# Shaping a minibinder against a PIN domain protein

The target is a PIN domain-containing protein from Algoriphagus, and the sequence used here may be just one domain of it.

Target sequence: MKIFFDVNVVLDIAIKRTKDPGIFNKLTFALESGKIKGYVTTGLIQTVSYFLLKYLDYNKTREILTIIVPMFHFLDGDEKDILNALRMDSKDIEDAIFYQISLSNQIDAIVTSDRDFLKLSNTYLPVLTPEELVRRLD

Starting binder: NEVAQVIFNVIIRPFRAMGGLKLSKDEIKYIADHIKGLLEYVGMENVEEIKPKVREILEEYNDGKIDEEEVRKRVEELVQ

Backbone model:
């Protein structure tokens, strides 16, 4: 099962700041065991890096990224994904871009805790909370 | 053993990604903490006793004192 991971979920895995550590341990185990294949983009990692630098310093950010980046597969986006994202009814351009990249790469679901991103969910591409995703793995 | 395979992969993957370059003590500590969370999830007893042993395996592999096969053997022993 191919899952696209949003920025906030990657951050919660990276620094374990979530209020639901049991859910994230289940999600992380599914990722590490190969029950799910996790996907991100280079642009997503750039955003993750920006937020890690706000919490931490350069050296700690580098250390964390060295370990979490290899957990994921990487998707490429192109001009078509961005233009399609701009036609969506979404105020968050980055979320719309991730959505369109996911569609173009046959992603089975997107995992996020962002309420606005969750509103983009539909039958063709579900957008799920970590808890909803973990329940579907059981 | 699925738990042993997961822990082995978590240990080895960062070293393979670094192309043989050594990890820092803080990177090793982060990996050990990550493994602790996974062991807690699977309901492993004695996680506090296992974590220092996982850290030792990481340090010895990082130092070139043991190979991947020895890492696998010691991980399998830890989770039995």
């Amino acid at each position: 099962m191919k899952i696209f991971f949003d920025v906030n979920v990657v951050l919660d895995i990276a620094i374990k700041r979530t209020k639901d550590p049991g859910i994230f341990n289940k999600l992380t185990f599914a990722l590490e065991s190969g029950k799910i294949k996790g996907y991100v983009t280079t642009g997503l990692i750039q955003t993750v890096s920006y937020f890690l630098l706000k919490y931490l310093d350069y050296n700690k950010t580098r250390e964390i990224l060295t370990i979490i980046v290899p957990m994921f597969h990487f998707l490429d986006g192109d001009e078509k994904d961005i233009l399609n994202a701009l036609r969506m009814d979404s105020k968050d351009i980055e979320d719309a871009i991730f959505y369109q990249i996911s569609l173009s790469n046959q992603i089975d679901a997107i995992v996020t805790s962002d309420r606005d991103f969750l509103k983009l969910s539909n039958t063709y591409l579900p957008v799920l909370t970590p808890e909803e995703l973990v329940r579907r793995l059981d | 053993n699925e738990v042993a395979q997961v822990i082995f992969n978590v240990i080895i993957r960062p070293f393979r990604a670094m192309g043989g370059l050594k990890l820092s003590k803080d990177e090793i500590k982060y990996i050990a903490d990550h493994i602790k969370g996974l062991l807690e999830y699977v309901g492993m007893e004695n996680v506090e006793e296992i974590k220092p042993k996982v850290r030792e395996i990481l340090e010895e592999y990082n130092d070139g004192k043991i190979d991947e096969e020895e890492v696998r053997k010691r991980v399998e022993e830890l989770v039995q």

The starting design is an 80-residue helical minibinder that does not settle into any dependable position on the target. All structures and binding outcomes here come from a computer model, not from measurement. Each variant is built from the current lead, the best design up to that point, and compared with it. Substitutions always refer to the binder.

## E2D + A17K

What happens when binder helix 1 gets a shorter acid at position 2 and a lysine at 17? Neither original residue has a defined target partner.

Result: Predicted binding is essentially unchanged. The variant is also undocked, and the starting design remains the lead.

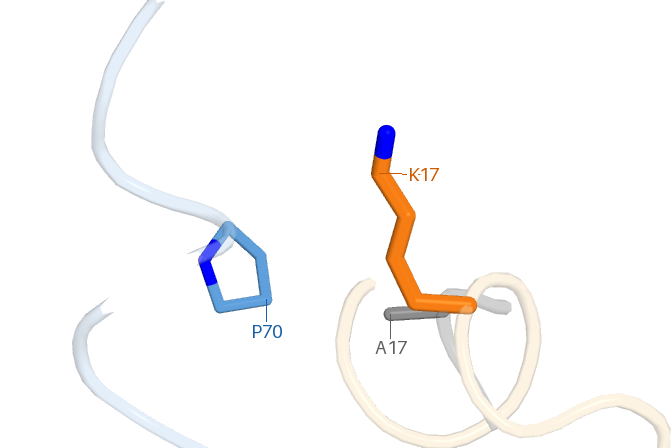
A17K near target P70, with the old side chain in gray, the new one in orange and the target's residues in blue. Each close-up shows one of several predicted models, with close polar atoms joined by dashes; the discussion ignores those that don't recur across predictions.

## V6G + L38M

How does the binder take glycine in helix 1 and methionine in helix 2? Neither V6 nor L38 has contacts that can be assigned.

Result: The variant comes out behind in the prediction, still without a reliable pose. Glycine may loosen the helix, but there is no interface to inspect for a cause.

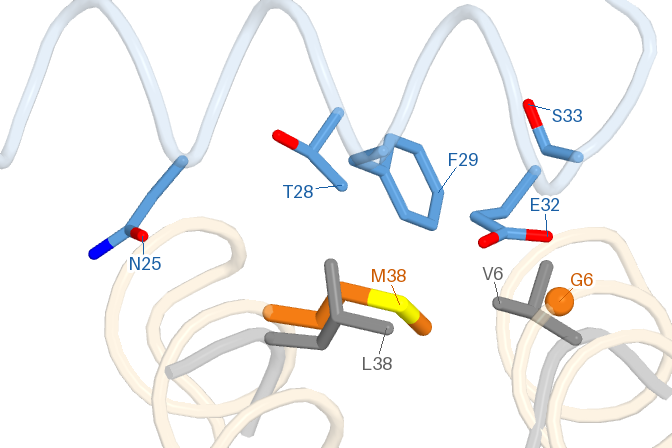
V6G and L38M with target N25, T28, F29, E32 and S33.

## V6A + R13I

What if the binder's V6 shrinks to alanine and R13 becomes hydrophobic? Both lie in helix 1, with no established partners.

Result: The pair is predicted to impair binding. The binder again fails to settle, leaving the loss unexplained.

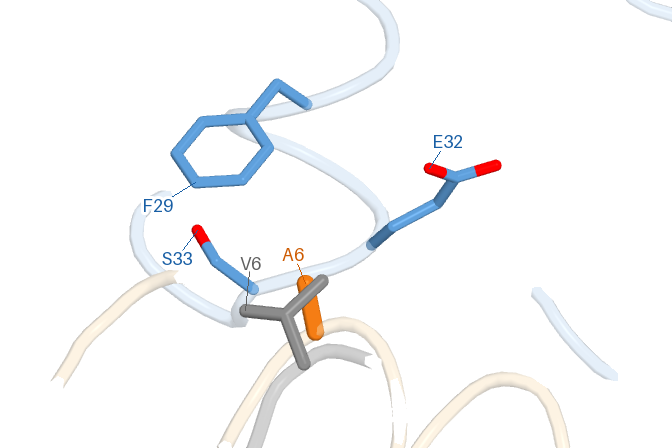
V6A with target F29, E32 and S33.

## V6A + E27Q

What about pairing V6A with the removal of a negative charge from helix 2? Like V6, the binder's E27 has no defined contacts.

Result: Predicted binding is far stronger, and this variant becomes the current lead. It now docks convincingly. Binder A6 nestles against target F29, E32 and S33, while Q27 lies against target E63 and I67 and hydrogen-bonds to the E63 backbone.

A neutral amide plausibly suits a spot where glutamate would face another acid. Since V6A also appeared in the previous variant, it may need E27Q, or R13I may have masked its benefit.

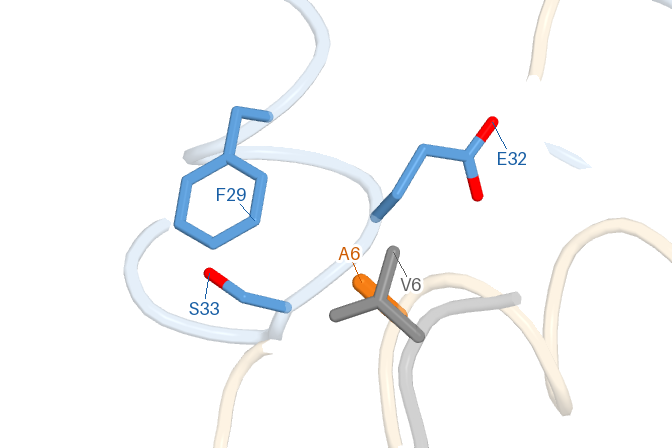
V6A beside target F29, E32 and S33.

## A6E + A17I

How do larger side chains fare at these helix 1 positions? Binder A6 rests on target F29, E32 and S33, and A17 on target P70.

Result: The predicted loss is large, and the docked arrangement disappears. Glutamate at 6 could crowd the site and repel target E32, though the branched isoleucine at 17 may also fit poorly.

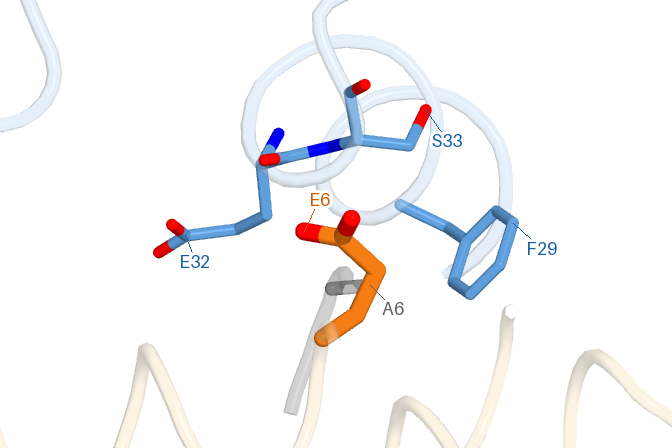
A6E with target F29, E32 and S33.

## I31Y + G37A

What does extra bulk do along helix 2? Binder I31 lies against target I67, and G37 just grazes target N25.

Result: This variant falls far behind in the prediction and has no dependable pose. Tyrosine may be too large for the aliphatic contact, or even a methyl at 37 may obstruct the helix's approach.

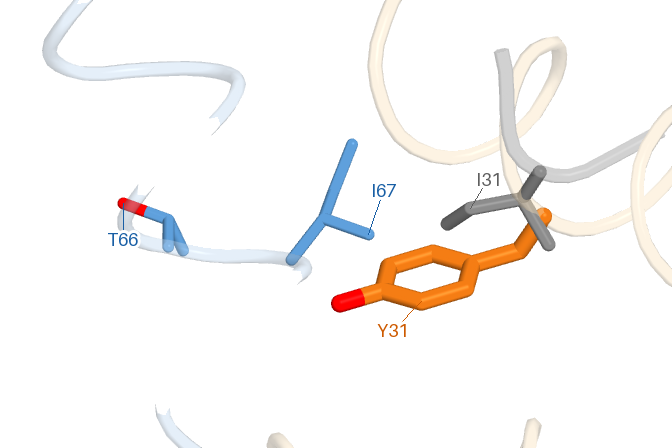
I31Y with target T66 and I67.

## D26W + Y41Q

What if helix 2 gains an aromatic ring at one position and loses one at another? Binder D26 sits near the like-charged target E63, while Y41 covers target N25, K26 and F29.

Result: Predicted binding stays about level, so the lead is kept. W26 spreads over target K60, E63 and I64, and binder P14 now meets target I67. Q41 keeps target N25 and K26 but gives up F29. Relief of repulsion and new packing at 26 may offset the lost aromatic contact.

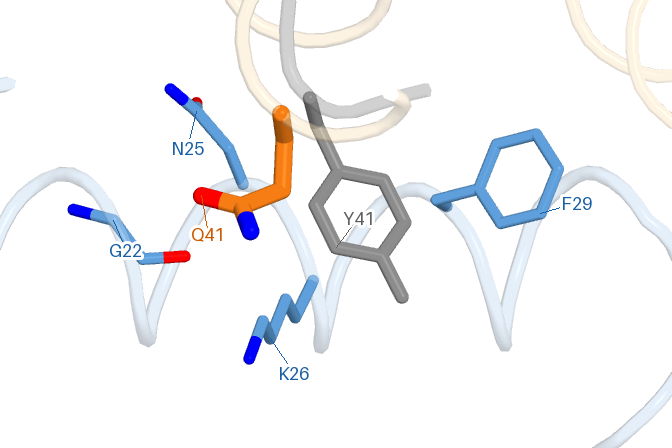
Y41Q with target G22, N25, K26 and F29.

## Q27F + Y30N

What comes of making position 27 aromatic and position 30 small and polar? Binder Q27 hydrogen-bonds to the backbone of target E63. Y30 bonds to the backbone of target A14 and leans on K16, I64 and I67.

Result: Predicted binding is much weaker, and the binder no longer finds a stable position. Phenylalanine cannot supply the amide's hydrogen bond, and asparagine is probably too short to replace the ring. Either could account for the loss.

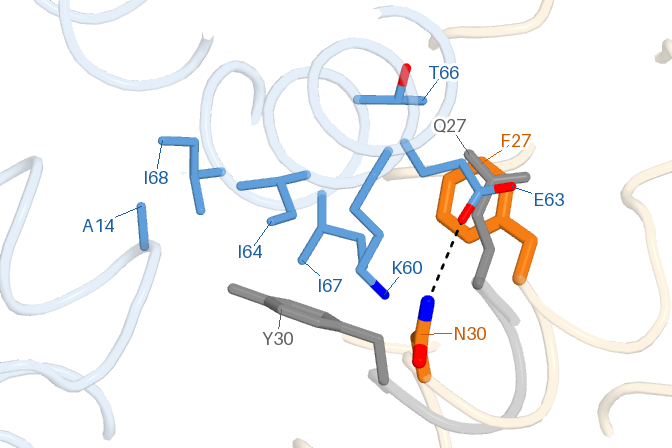
Q27F and Y30N with target A14, K60, E63, I64, T66, I67 and I68.

## S24R + Y41Q

How does Y41Q fare alongside an arginine in the binder's loop? S24 hydrogen-bonds to target E63, and Y41 contacts target N25, K26 and F29.

Result: The combination is predicted to weaken binding sharply, with no reliable docking. Y41Q was tolerated alongside D26W, which casts suspicion on S24R: a long arginine may not reproduce serine's close hydrogen bond, despite its complementary charge. Alternatively, D26W may have been compensating for Y41Q.

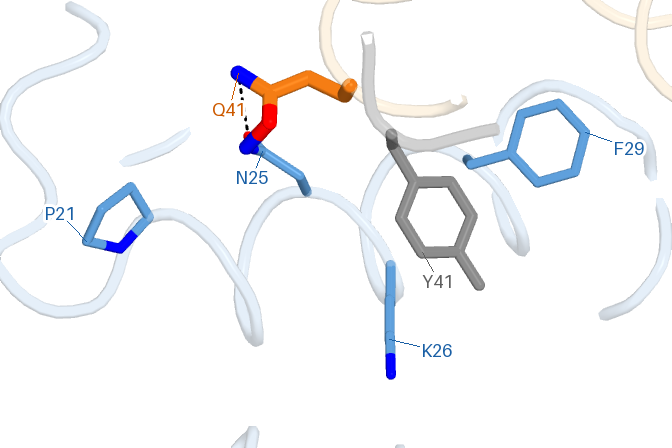
Y41Q with target P21, N25, K26 and F29.

## I12V + L23F

Do residues without a steady target contact matter? This variant shortens the binder's I12 in helix 1 and enlarges L23 in the loop.

Result: A predicted gain makes this the current lead. Binder F23 reaches target T66, while V12 still has no consistent partner. The ring plausibly adds packing at the edge of the interface, although an indirect effect of V12 cannot be excluded.

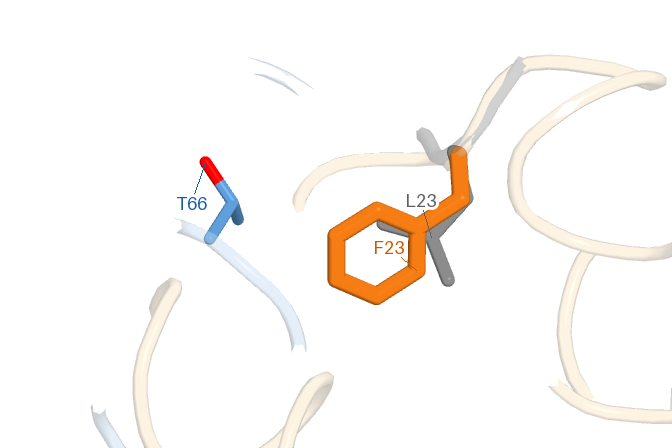
L23F beside target T66.

## F23E + Y30F

What follows from putting an acid in the loop and removing a hydroxyl from helix 2? Binder F23 rests on target T66. Y30 contacts target I64 and I67 and hydrogen-bonds to the A14 backbone.

Result: The variant comes out far behind in the prediction. E23 has no lasting target contact. F30 fits against target A14, I64, I67 and I68 but cannot make the hydrogen bond. The missing ring at 23 and the missing hydroxyl at 30 are both plausible causes.

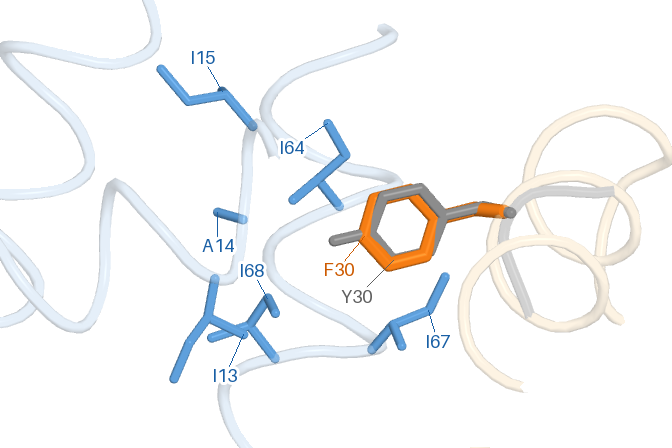
Y30F with target I13, A14, I15, I64, I67 and I68.

## V3T + V10A

What happens when two helix 1 valines are replaced, one by a polar residue and one by a smaller one? Binder V3 contacts target F29, and V10 contacts target E32.

Result: The pair is predicted to improve binding and becomes the current lead. T3 only brushes target F29, while A10 still meets E32. These contacts do not explain the gain, though alanine favors helices and may let this one sit more comfortably.

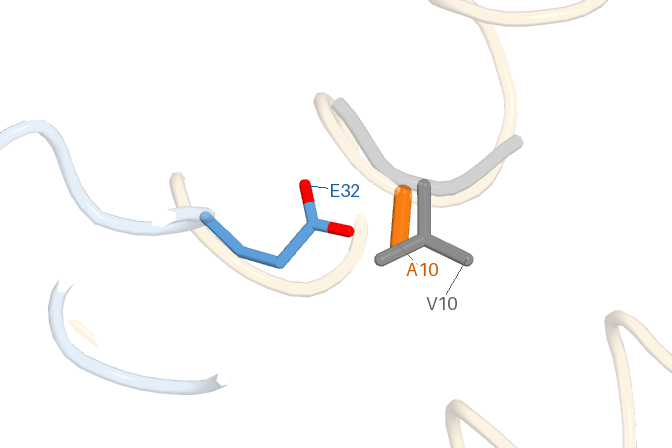
V10A beside target E32.

## T3S + L38R

How do a smaller residue at 3 and a positive charge at 38 fare? Binder T3 lightly touches target F29, while L38 in helix 2 sits against target T28, F29 and E32.

Result: Binding is predicted to be far weaker, and the pose is lost. L38R is the likelier cause, since it puts a charge where leucine made nonpolar contacts, whereas T3 had little contact to lose.

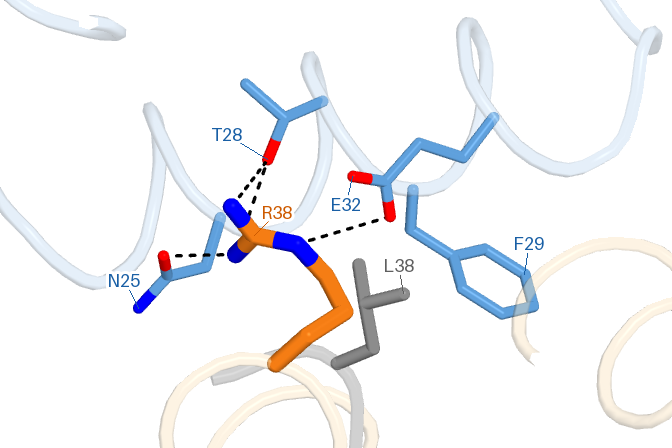
L38R with target N25, T28, F29 and E32.

## P14D + A17E

What do acidic residues do in this stretch of helix 1? Binder P14 skims target I67 and P70, and A17 rests on P70.

Result: The prediction shows a large loss. D14 meets target P70, but E17 hardly does. Binder E2, A10 and F23 lose contacts with target S33, E32 and T66, respectively, while D26, Y30 and H34 pick up new ones. Charges beside this nonpolar patch may shift the whole binder, and removing proline could reshape the helix.

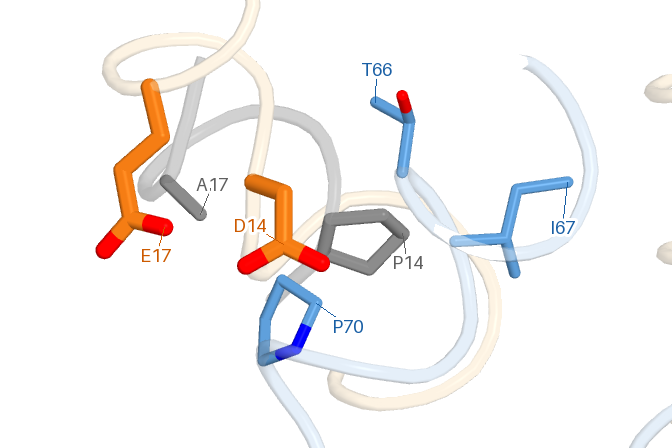
P14D and A17E with target T66, I67 and P70.

## P14V + L38I

What if the replacements at 14 and 38 stay hydrophobic? Binder P14 is in faint contact with target I67 and P70, and L38 lies on target T28, F29 and E32.

Result: There is no appreciable predicted change, and the lead stands. I38 keeps leucine's partners, and V14 settles on target I67. Binder R13 gains a hydrogen bond to the I67 backbone, but M18 and F23 leave target T66, and A17 moves there from P70. These trades appear to cancel, suggesting that both positions accept similar nonpolar residues.

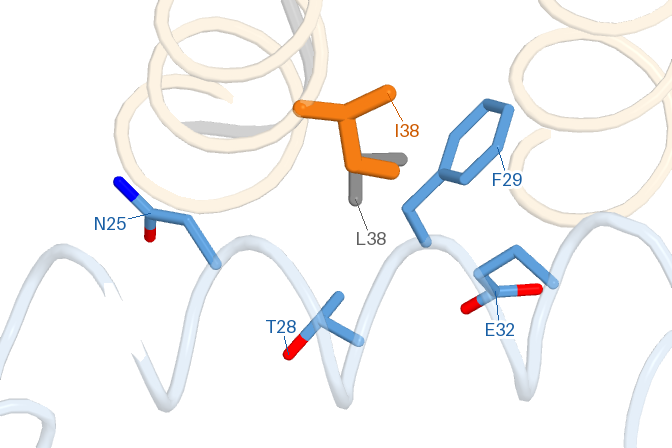
L38I with target T28, F29, E32 and nearby N25.

## N9Q + A17D

How does helix 1 respond to a longer amide at 9 and a short acid at 17? Binder N9 hydrogen-bonds to the backbone of target E32, and A17 contacts target P70.

Result: Predicted binding drops steeply. Q9 loses the hydrogen bond, while D17 stays on target P70. Binder E2, A10 and M18 lose contacts, and Q5, Y30 and H34 gain others. Glutamine may be too long for the backbone bond, and aspartate may be a poor neighbor for the nonpolar proline.

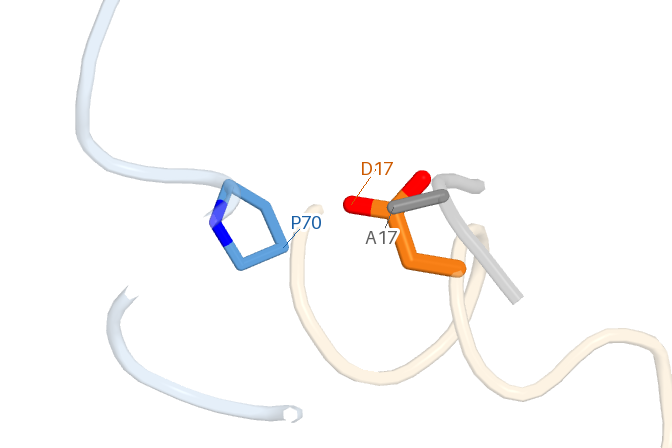
A17D beside target P70.

## N9Y + G37T

What about larger residues at these two hydrogen-bonding positions? Binder N9 bonds to the backbone of target E32, and the backbone of G37 now bonds to target N25.

Result: This variant lands far behind in the prediction. Both hydrogen bonds vanish: Y9 scarcely reaches target E32, and T37 only grazes target K16 and N25. Binder E2 and A10 also lose contacts. As with the other replacements at 9 and 37, added bulk may prevent a close approach.

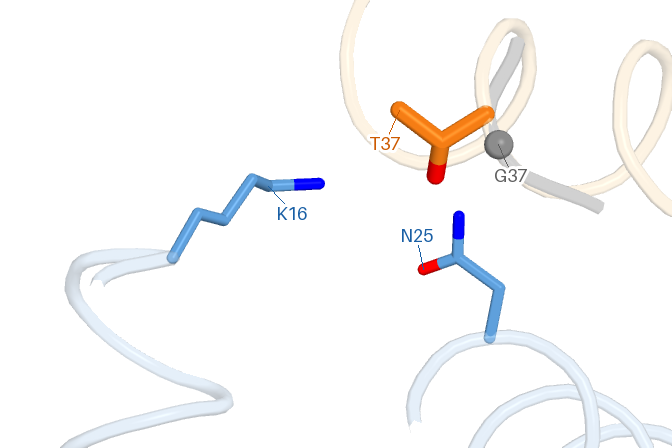
G37T with target K16 and N25.

## T3F + Y41E

What if position 3 gains a ring while position 41 trades its ring for an acid? Binder T3 brushes target F29, and Y41 covers target N25, K26 and F29.

Result: The pair is predicted to impair binding, so the lead is unchanged. F3 does pack against target F29. E41 forms a salt bridge with target K26 and touches G22 and N25, but loses F29. An exposed ion pair may not repay the loss of tyrosine's broad contact, or the bulk at 3 may be unhelpful.

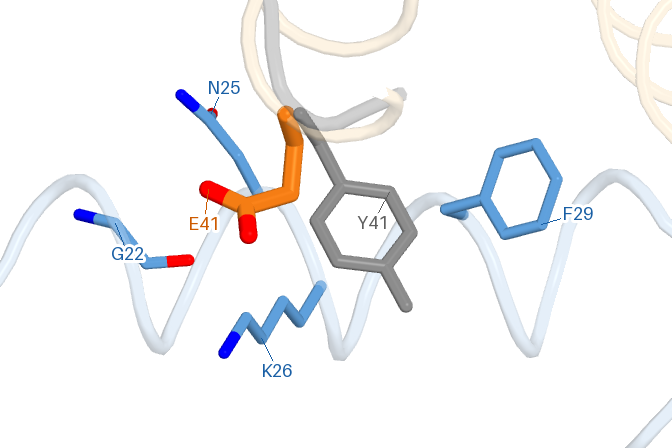
Y41E with target G22, N25, K26 and F29.

## The final design

The best design carries V3T + V6A + V10A + I12V + L23F + E27Q. It docks confidently, and its predicted binding is far stronger than that of the start.

Final binder: NETAQAIFNAIVRPFRAMGGLKFSKDQIKYIADHIKGLLEYVGMENVEEIKPKVREILEEYNDGKIDEEEVRKRVEELVQ

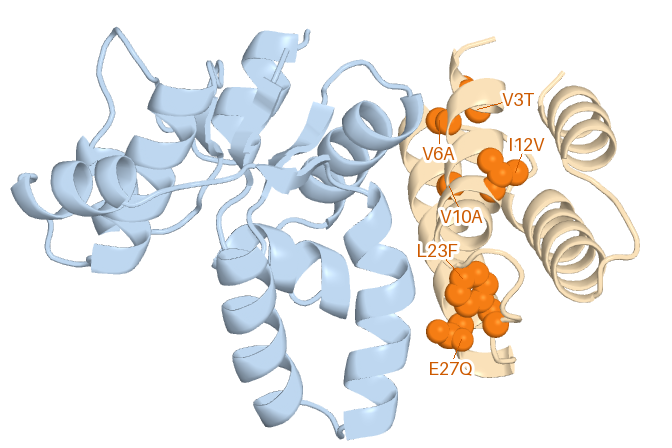
The final complex, with the target in pale blue, the binder in pale orange and the side chains that differ from the start as orange spheres.

## What this target wants

The modelled binder spans two helical patches on the target, one around F29 and E32 and the other from E63 to P70. Because substitutions came in pairs, preferences at individual positions are inferences.

At the first patch, the predictions favor small alanines at binder positions 6 and 10, leucine or isoleucine at 38, and tyrosine at 41, although glutamine there is tolerated alongside D26W. Binder N9 and G37 make hydrogen bonds that seem to depend on their compact size, while R13 and H34 provide polar partners for target E32.

At the second patch, they favor a neutral glutamine at binder position 27 and serine at 24, both hydrogen-bonding to target E63. Tyrosine at 30 combines hydrophobic packing with a bond to the target's A14 backbone. Binder I31, F23 and A17 supply nonpolar contacts with target I67, T66 and P70, respectively.

The predictions argue against acids at binder positions 6, 14, 17, 23 and 27, arginine at 24 or 38, and extra bulk at 9, 31 or 37. Overall, they favor a close fit with well-placed neutral hydrogen bonds over added size or charge.